# Side-chain replacements in a minibinder for a DUF4142 protein

The target is a DUF4142 domain-containing protein from Sphingobacterium.

Target sequence: MKNTIIACFTFFILLLSCTDEQEIAYNEKVSSEFYSNKMRFEQVKEQLASGYFDNSGESKILKDVKNLEGKSELAVASGKDINSLLISETAKPYHTQLLLYLDKIQLYYALTGEYISNTDTAARSQLLDRVHKVGKDVEDLQNKCLESQILFLNKAGIQQEPLQAK

Starting binder sequence: DDDDDDDFKRRFILEEFEEFKALLRYVVDNNDGIDVDELDRKIDIFERIADNADDDDDFDELIDLLGRMIAELDFILRRLR

Folding the sequences together gives this model.
Amino acid sequence: MKNTIIACFTFFILLLSCTDEQEIAYNEKVSSEFYSNKMRFEQVKEQLASGYFDNSGESKILKDVKNLEGKSELAVASGKDINSLLISETAKPYHTQLLLYLDKIQLYYALTGEYISNTDTAARSQLLDRVHKVGKDVEDLQNKCLESQILFLNKAGIQQEPLQAK
Amino acid sequence: DDDDDDDFKRRFILEEFEEFKALLRYVVDNNDGIDVDELDRKIDIFERIADNADDDDDFDELIDLLGRMIAELDFILRRLR
Repeated sequence: MKNTIIACFTFFILLLSCTDEQEIAYNEKVSSEFYSNKMRFEQVKEQLASGYFDNSGESKILKDVKNLEGKSELAVASGKDINSLLISETAKPYHTQLLLYLDKIQLYYALTGEYISNTDTAARSQLLDRVHKVGKDVEDLQNKCLESQILFLNKAGIQQEPLQAK
Repeated sequence: DDDDDDDFKRRFILEEFEEFKALLRYVVDNNDGIDVDELDRKIDIFERIADNADDDDDFDELIDLLGRMIAELDFILRRLR
């Protein structure tokens, strides 16, 4: 009993004392997820722009895009779980933008997969237009994520101090 | 076909890595006293993985590691302001 009470009290104090470290660790985790997903999106966008997906019915290429769609779905689900448990009020706007971004990336992959699998010329043209429009939305949300991160870091007190005098 | 896809992914990842290294070099050259030991260690790890990379799991690992490296550099840059 005495050890349990002491352990609980110590645990509570540590949580309060580590708020800045928790927000730094949160930022490190979610910004690494952001940049990894940004690179995957850019890789697919570059493949599309290079004509890599112009040959319809390629099972390996379609499988790769469906795998990326699934990874984005899992990332969103994981991010919703984190949002409910460990997100400070200061971080909530930033975390919300990250979820919107990952959701839009998932849609981009889903539409790209439909484009790859479709053999009708008119349907492919319409799908490609939708892929491009969603890709633009991904890029707009990317910028909003970066802006929201700056605001989060400022409000959290993780603001920059110069590493050297200039 | 599979080799062509892997070649594209490898090229894309290595180009992103070279851009990261160039940005890191620029930051270090223009700012004294930045501690980049962790990033230097991750660069070494990245290069070892990249030398042996041959499937989608390896390419995923490289993207994840590079994502962490970019996030660390971005955090350093924000601290410079």

Every structure and every change in binding described here is a computer prediction, not a laboratory measurement.

1. The first step combines F8L and L66F. In the binder's first helix, Phe8 lies against the target's Glu46, Gln47 and Tyr52, while Leu66 in the third helix touches target Met39. The variant shows a large loss of predicted affinity, so the starting design remains the running best. No reliable binding arrangement emerges, and this step alone cannot say which replacement is responsible.

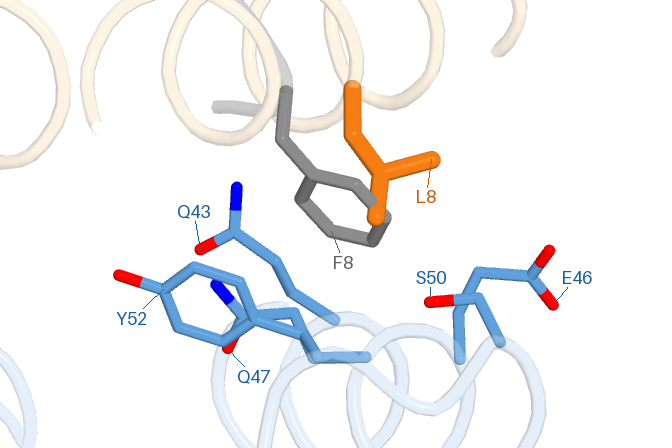
F8L beside target Gln43, Glu46, Gln47 and Tyr52, with the old side chain in gray, the new one in orange and target residues in blue. Dashes in these pictures mark polar contacts in a single prediction; the description keeps to bonds found in a majority of the models.

2. D32A replaces a binder loop aspartate that has no lasting contact with the target. It is predicted to be highly unfavorable for binding and is dropped. Ala32 makes no consistent contact either, yet the binder sits differently on the target. The contacts at this position do not explain the loss.

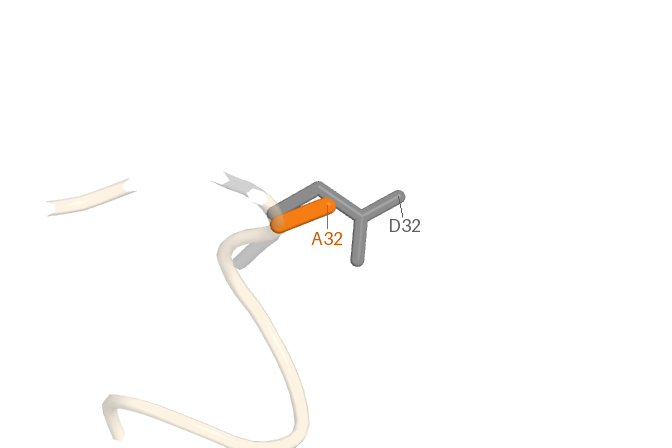
D32A, with the old binder overlaid on the new pose and no target residue near enough to draw.

3. Next come F8Y and A71R. Binder Phe8 rests on target Glu46, Gln47 and Tyr52, and Ala71 in the third helix meets target Ser31 and Ser32. The variant's modelled grip loosens drastically, and neither replacement is kept. The binder no longer has a dependable placement. Arginine may be too big for the space alanine fills, or the added hydroxyl at position 8 may interfere.

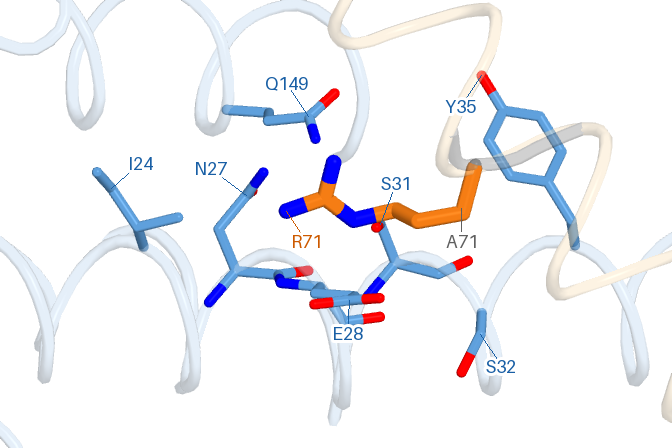
A71R near target Glu28, Ser31, Ser32 and Tyr35, with the variant overlaid on the earlier design's pose.

4. L77E puts a negative charge in the binder's third helix, where Leu77 has no regular partner on the target. Against the running best, predicted binding is about equivalent, so leucine stays. Glu77 also makes no stable contact, which probably explains why so different a side chain matters so little.

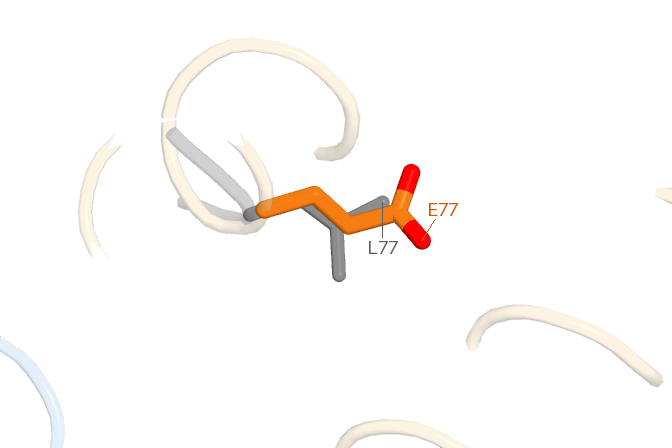
L77E, with no target residue close enough to be shown.

5. F8L now appears alone, replacing the binder ring that touches target Glu46, Gln47 and Tyr52. With F8L included, the binder is expected to fall far short of the running best, and Phe8 is retained. Leu8 reaches only Gln47. Farther away, binder Phe75 loses target Ile158, and binder Arg78 picks up target Leu153. Leucine is still hydrophobic, so this patch likely needs the reach and broad face of the ring. F8L could by itself account for the loss in step 1.

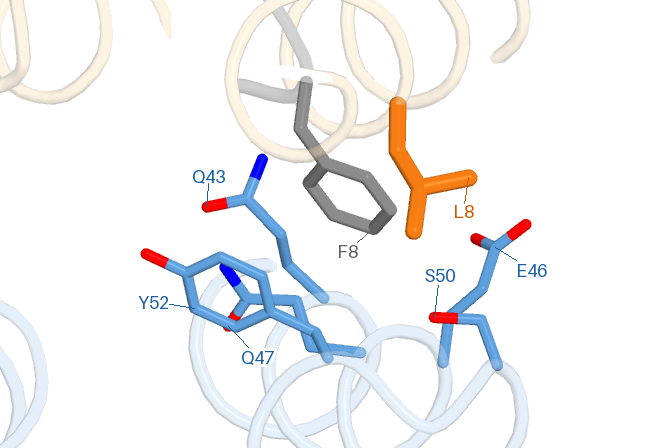
F8L among target Gln43, Glu46, Gln47, Ser50 and Tyr52.

6. E72K reverses a charge in the third helix, where binder Glu72 sits near the similarly negative target Glu28. Benchmarked against the running best, the variant ranks higher for predicted binding and takes its place. Lys72 forms a salt bridge with Glu28, although one between binder Asp5 and target Lys60 disappears. Turning a repulsion into an attraction is the likely source of the gain.

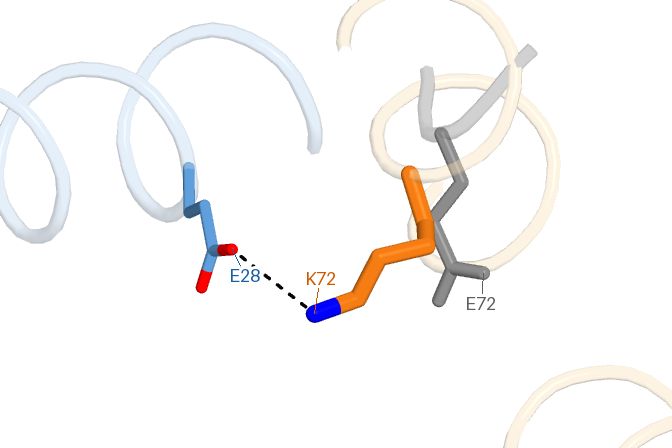
E72K next to target Glu28.

7. L66R and G67P alter neighbors in the binder's third helix. Leu66 touches target Met39, and Gly67 just grazes target Ser32, Tyr35, Ser36 and Met39. The pair brings a steep loss of predicted affinity and is discarded. The binder shifts, putting Arg66 against target Tyr35 and Pro67 against target Ser32. Proline tends to disrupt helices, and arginine brings charge to a hydrophobic contact, so either could be the cause.

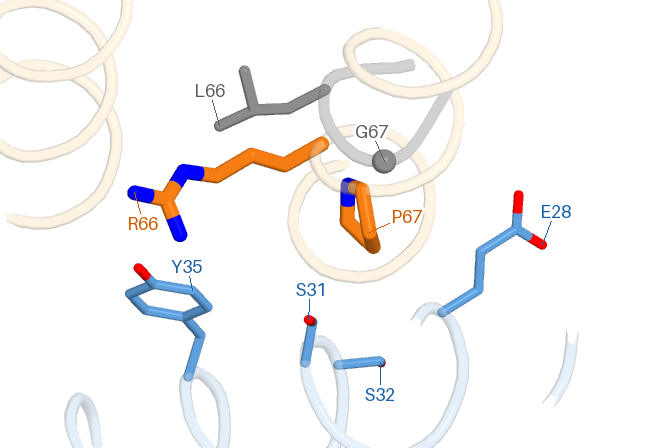
G67P and L66R near target Glu28, Ser31, Ser32 and Tyr35, with the old binder overlaid on the new pose.

8. L23I exchanges a first-helix leucine, which has no persistent target contact, for its isomer. The replacement is computed to be neutral for binding and is not kept. Ile23 likewise has no steady partner. Some contacts appear elsewhere, such as binder Ile34 with target Leu163, and others vanish, such as binder Arg81 with target Glu161, apparently to little net effect.

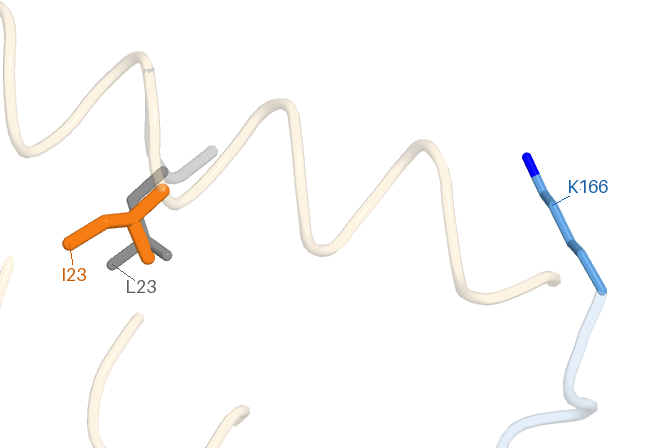
L23I with target Lys166.

9. D64N and R78A remove two charges from the third helix. Binder Asp64 forms a salt bridge with target Arg40. Binder Arg78 hydrogen-bonds to target Gln149, leans on Gln160 and pairs backbone to backbone with Glu161. The predicted grip neither tightens nor loosens appreciably, and the running best stands. Asn64 holds Arg40 through a hydrogen bond, while Ala78 only brushes target Leu153. Binder Asp60 and Arg81 lose contacts, but binder Asp74 gains a hydrogen bond to target Tyr35. Neither original side chain seems essential, though opposing effects could be cancelling.

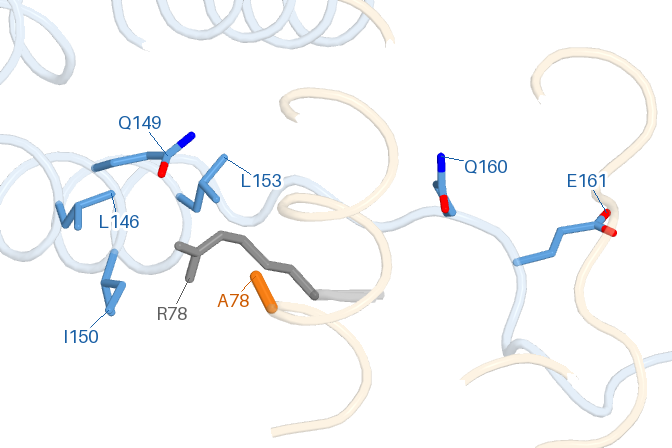
R78A near target Gln149, Leu153, Gln160 and Glu161.

10. R78Y and R81Q change the binder's C-terminal end, where Arg78 contacts target Gln149, Gln160 and Glu161, and Arg81 rests on Glu161. Versus the running best, predicted binding is stronger, so both replacements are carried forward with E72K. Tyr78 nestles against target Leu153, Ile158 and Gln160, hydrogen-bonding to the Asn154 side chain and the backbones of Asn154 and Ile158. Gln81 hardly engages the target. Binder Arg79 gains hydrogen bonds to the target backbone and binder Asp74 gains one to target Tyr35, while binder Leu77 gives up a contact it had acquired with target Leu163. Tyrosine's ring and hydroxyl plausibly suit this partly hydrophobic, partly polar site, but neither replacement is tested alone.

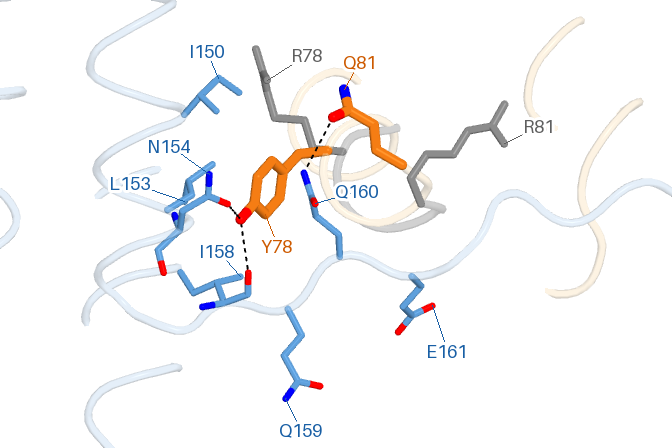
R78Y and R81Q with target Leu153, Asn154, Ile158, Gln160 and Glu161.

11. D32Y returns to the binder's loop aspartate, which now skims target Gln164 and Lys166. With this replacement, the binder is expected to track the running best closely, and Asp32 stays. Tyr32 lies against Lys166 without evident benefit. Because tyrosine is tolerated, lost negative charge alone seems unlikely to explain the alanine result, although that came in an earlier design.

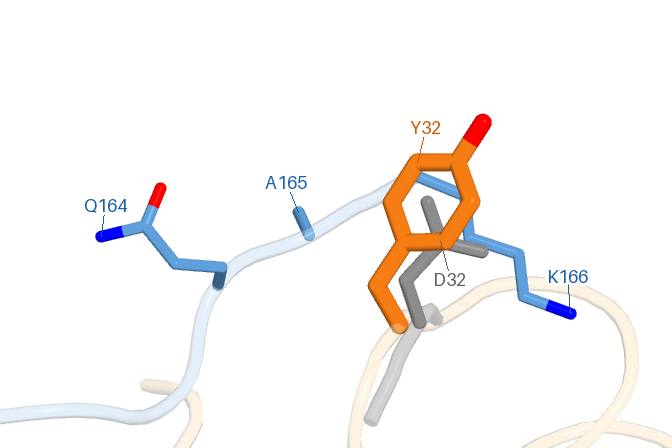
D32Y beside target Gln164, Ala165 and Lys166.

12. F12R and D60G alter the first and third helices. Binder Phe12 sits against target Met39, Glu42 and Gln43, while binder Asp60 holds target Arg40 with a salt bridge and a backbone hydrogen bond. Set against the running best, the variant ranks far lower for predicted binding and is dropped. Arg12 forms salt bridges with target Glu42 and Glu46 but leaves Met39. Gly60 scarcely reaches Arg40, and binder Asp56 loses its hydrogen bond to target Asn67. The new charge pairs apparently cannot make up for the lost aromatic packing, the lost bonds to Arg40, glycine's tendency to destabilize helices, or some mix of these.

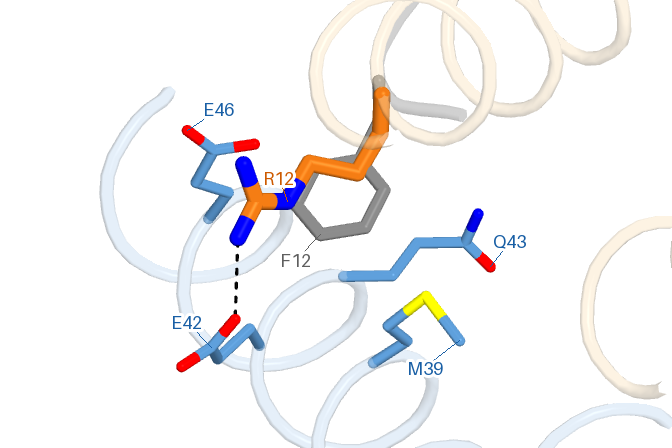
F12R with target Met39, Glu42, Gln43 and Glu46.

13. N30L falls at the end of the binder's first helix, where Asn30 lightly touches target Gln164 and Lys166. The result is rough parity in predicted affinity, and the running best is unchanged. Leu30 has no lasting target contact, though binder Asn31 now meets target Leu163. Position 30 is probably too peripheral to matter much.

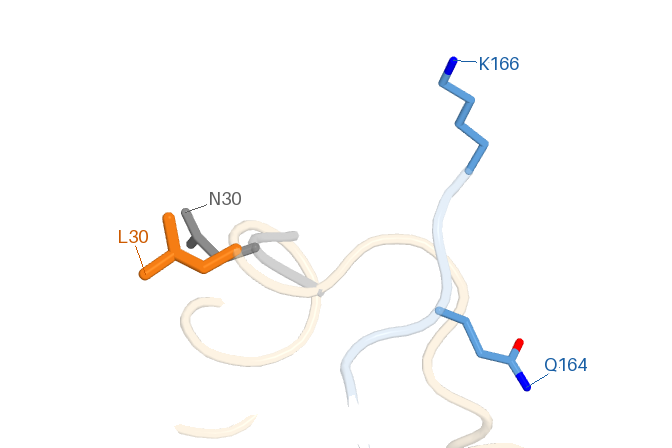
N30L near target Gln164 and Lys166.

14. R79Q replaces a third-helix arginine that hydrogen-bonds to the backbone of target Gln159 and, through its own backbone, to that of Glu161. It is modelled as neutral for binding and is not adopted. Gln79 only grazes target Gln160 and Glu161, while binder Ile34 gains contact with target Leu163. The lost bonds may be worth little, or the new packing may offset them.

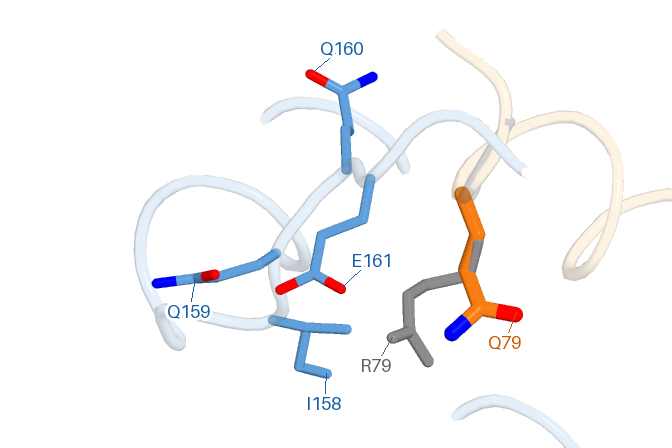
R79Q alongside target Ile158, Gln159, Gln160 and Glu161.

15. N30D and N31H replace two binder asparagines where the first helix becomes a loop, both in glancing contact with target Gln164 and Lys166. The computed grip is about as firm as before, and both asparagines stay. Asp30 makes a backbone-to-backbone hydrogen bond with Lys166, and His31 rests on target Leu163. Extra contacts between this region and the target's tail again seem to add little.

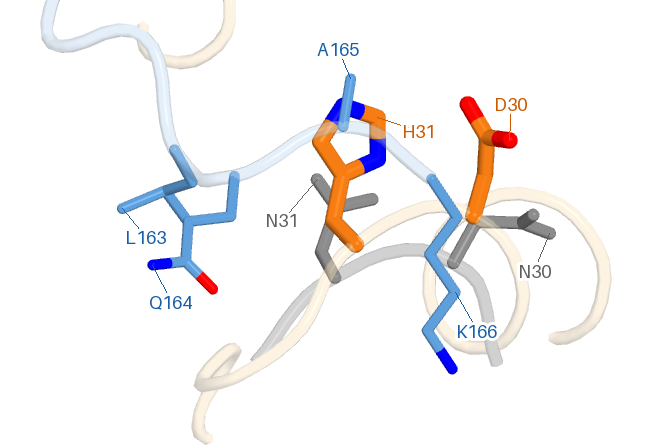
N31H and N30D near target Leu163, Gln164, Ala165 and Lys166.

16. G67W and Q81W introduce two tryptophans. Binder Gly67 faces target Ser32, Tyr35, Ser36 and Met39 with minimal contact, and the terminal Gln81 brushes target Gln160, Glu161 and Leu163. Compared with the running best, predicted binding is much weaker, and the pair is rejected. No trustworthy arrangement of the complex emerges. A bulky ring at position 67 would plausibly keep the binder and target helices apart, though Q81W may contribute.

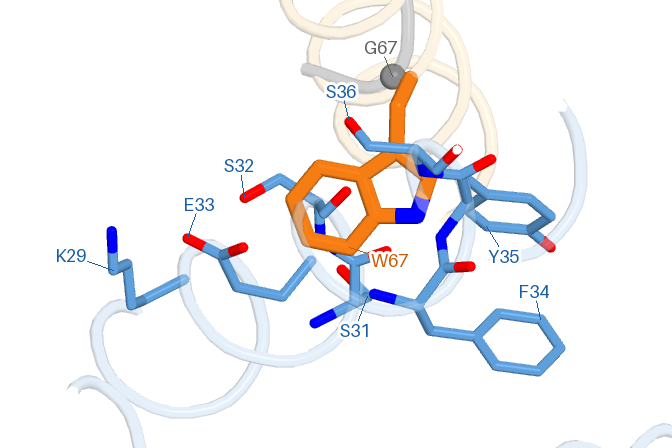
G67W near target Ser31, Ser32, Tyr35 and Ser36, with the variant overlaid on the earlier design's pose.

The best design overall comes from step 10 and carries E72K, R78Y and R81Q. It is predicted to bind better than the start, and its interface is modelled with confidence.

Final binder sequence: DDDDDDDFKRRFILEEFEEFKALLRYVVDNNDGIDVDELDRKIDIFERIADNADDDDDFDELIDLLGRMIAKLDFILYRLQ

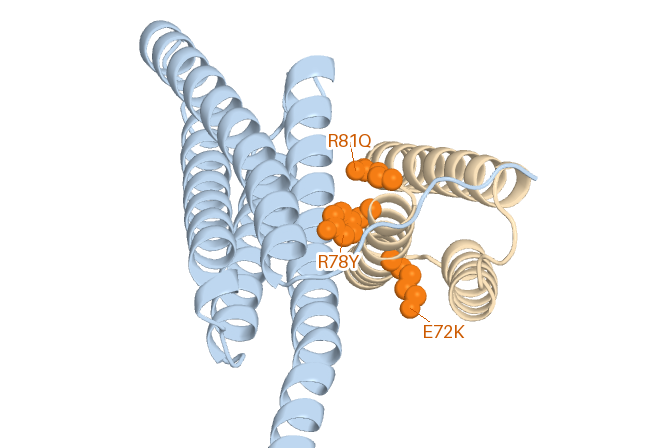
The whole final complex, with the target in pale blue, the binder in pale orange and the side chains that differ from the start as orange spheres.

Against this target, the predictions favor a binder that packs with its first and third helices. Binder Phe8 covers target Glu46, Gln47 and Tyr52, and leucine is a poor substitute. Binder Phe12, Ile63, Leu66 and Ile70 surround target Met39 with hydrophobic side chains, while the small Gly67 and Ala71 probably let the helices approach closely. Beside this core, binder Asp60 and Asp64 pair with target Arg40, and asparagine appears acceptable at 64.

The predictions also favor lysine over glutamate at binder position 72, near target Glu28, although that salt bridge is not among the final model's steady contacts. They favor Tyr78 together with Gln81, with the tyrosine supplying both packing and hydrogen bonds around target Leu153, Asn154 and Ile158.

They argue against alanine at binder position 32, for unclear reasons, and show little return on new contacts from positions 30 to 32. On the weaker evidence of paired replacements, they also caution against arginine at 12, 66 or 71, glycine at 60, and proline or tryptophan at 67.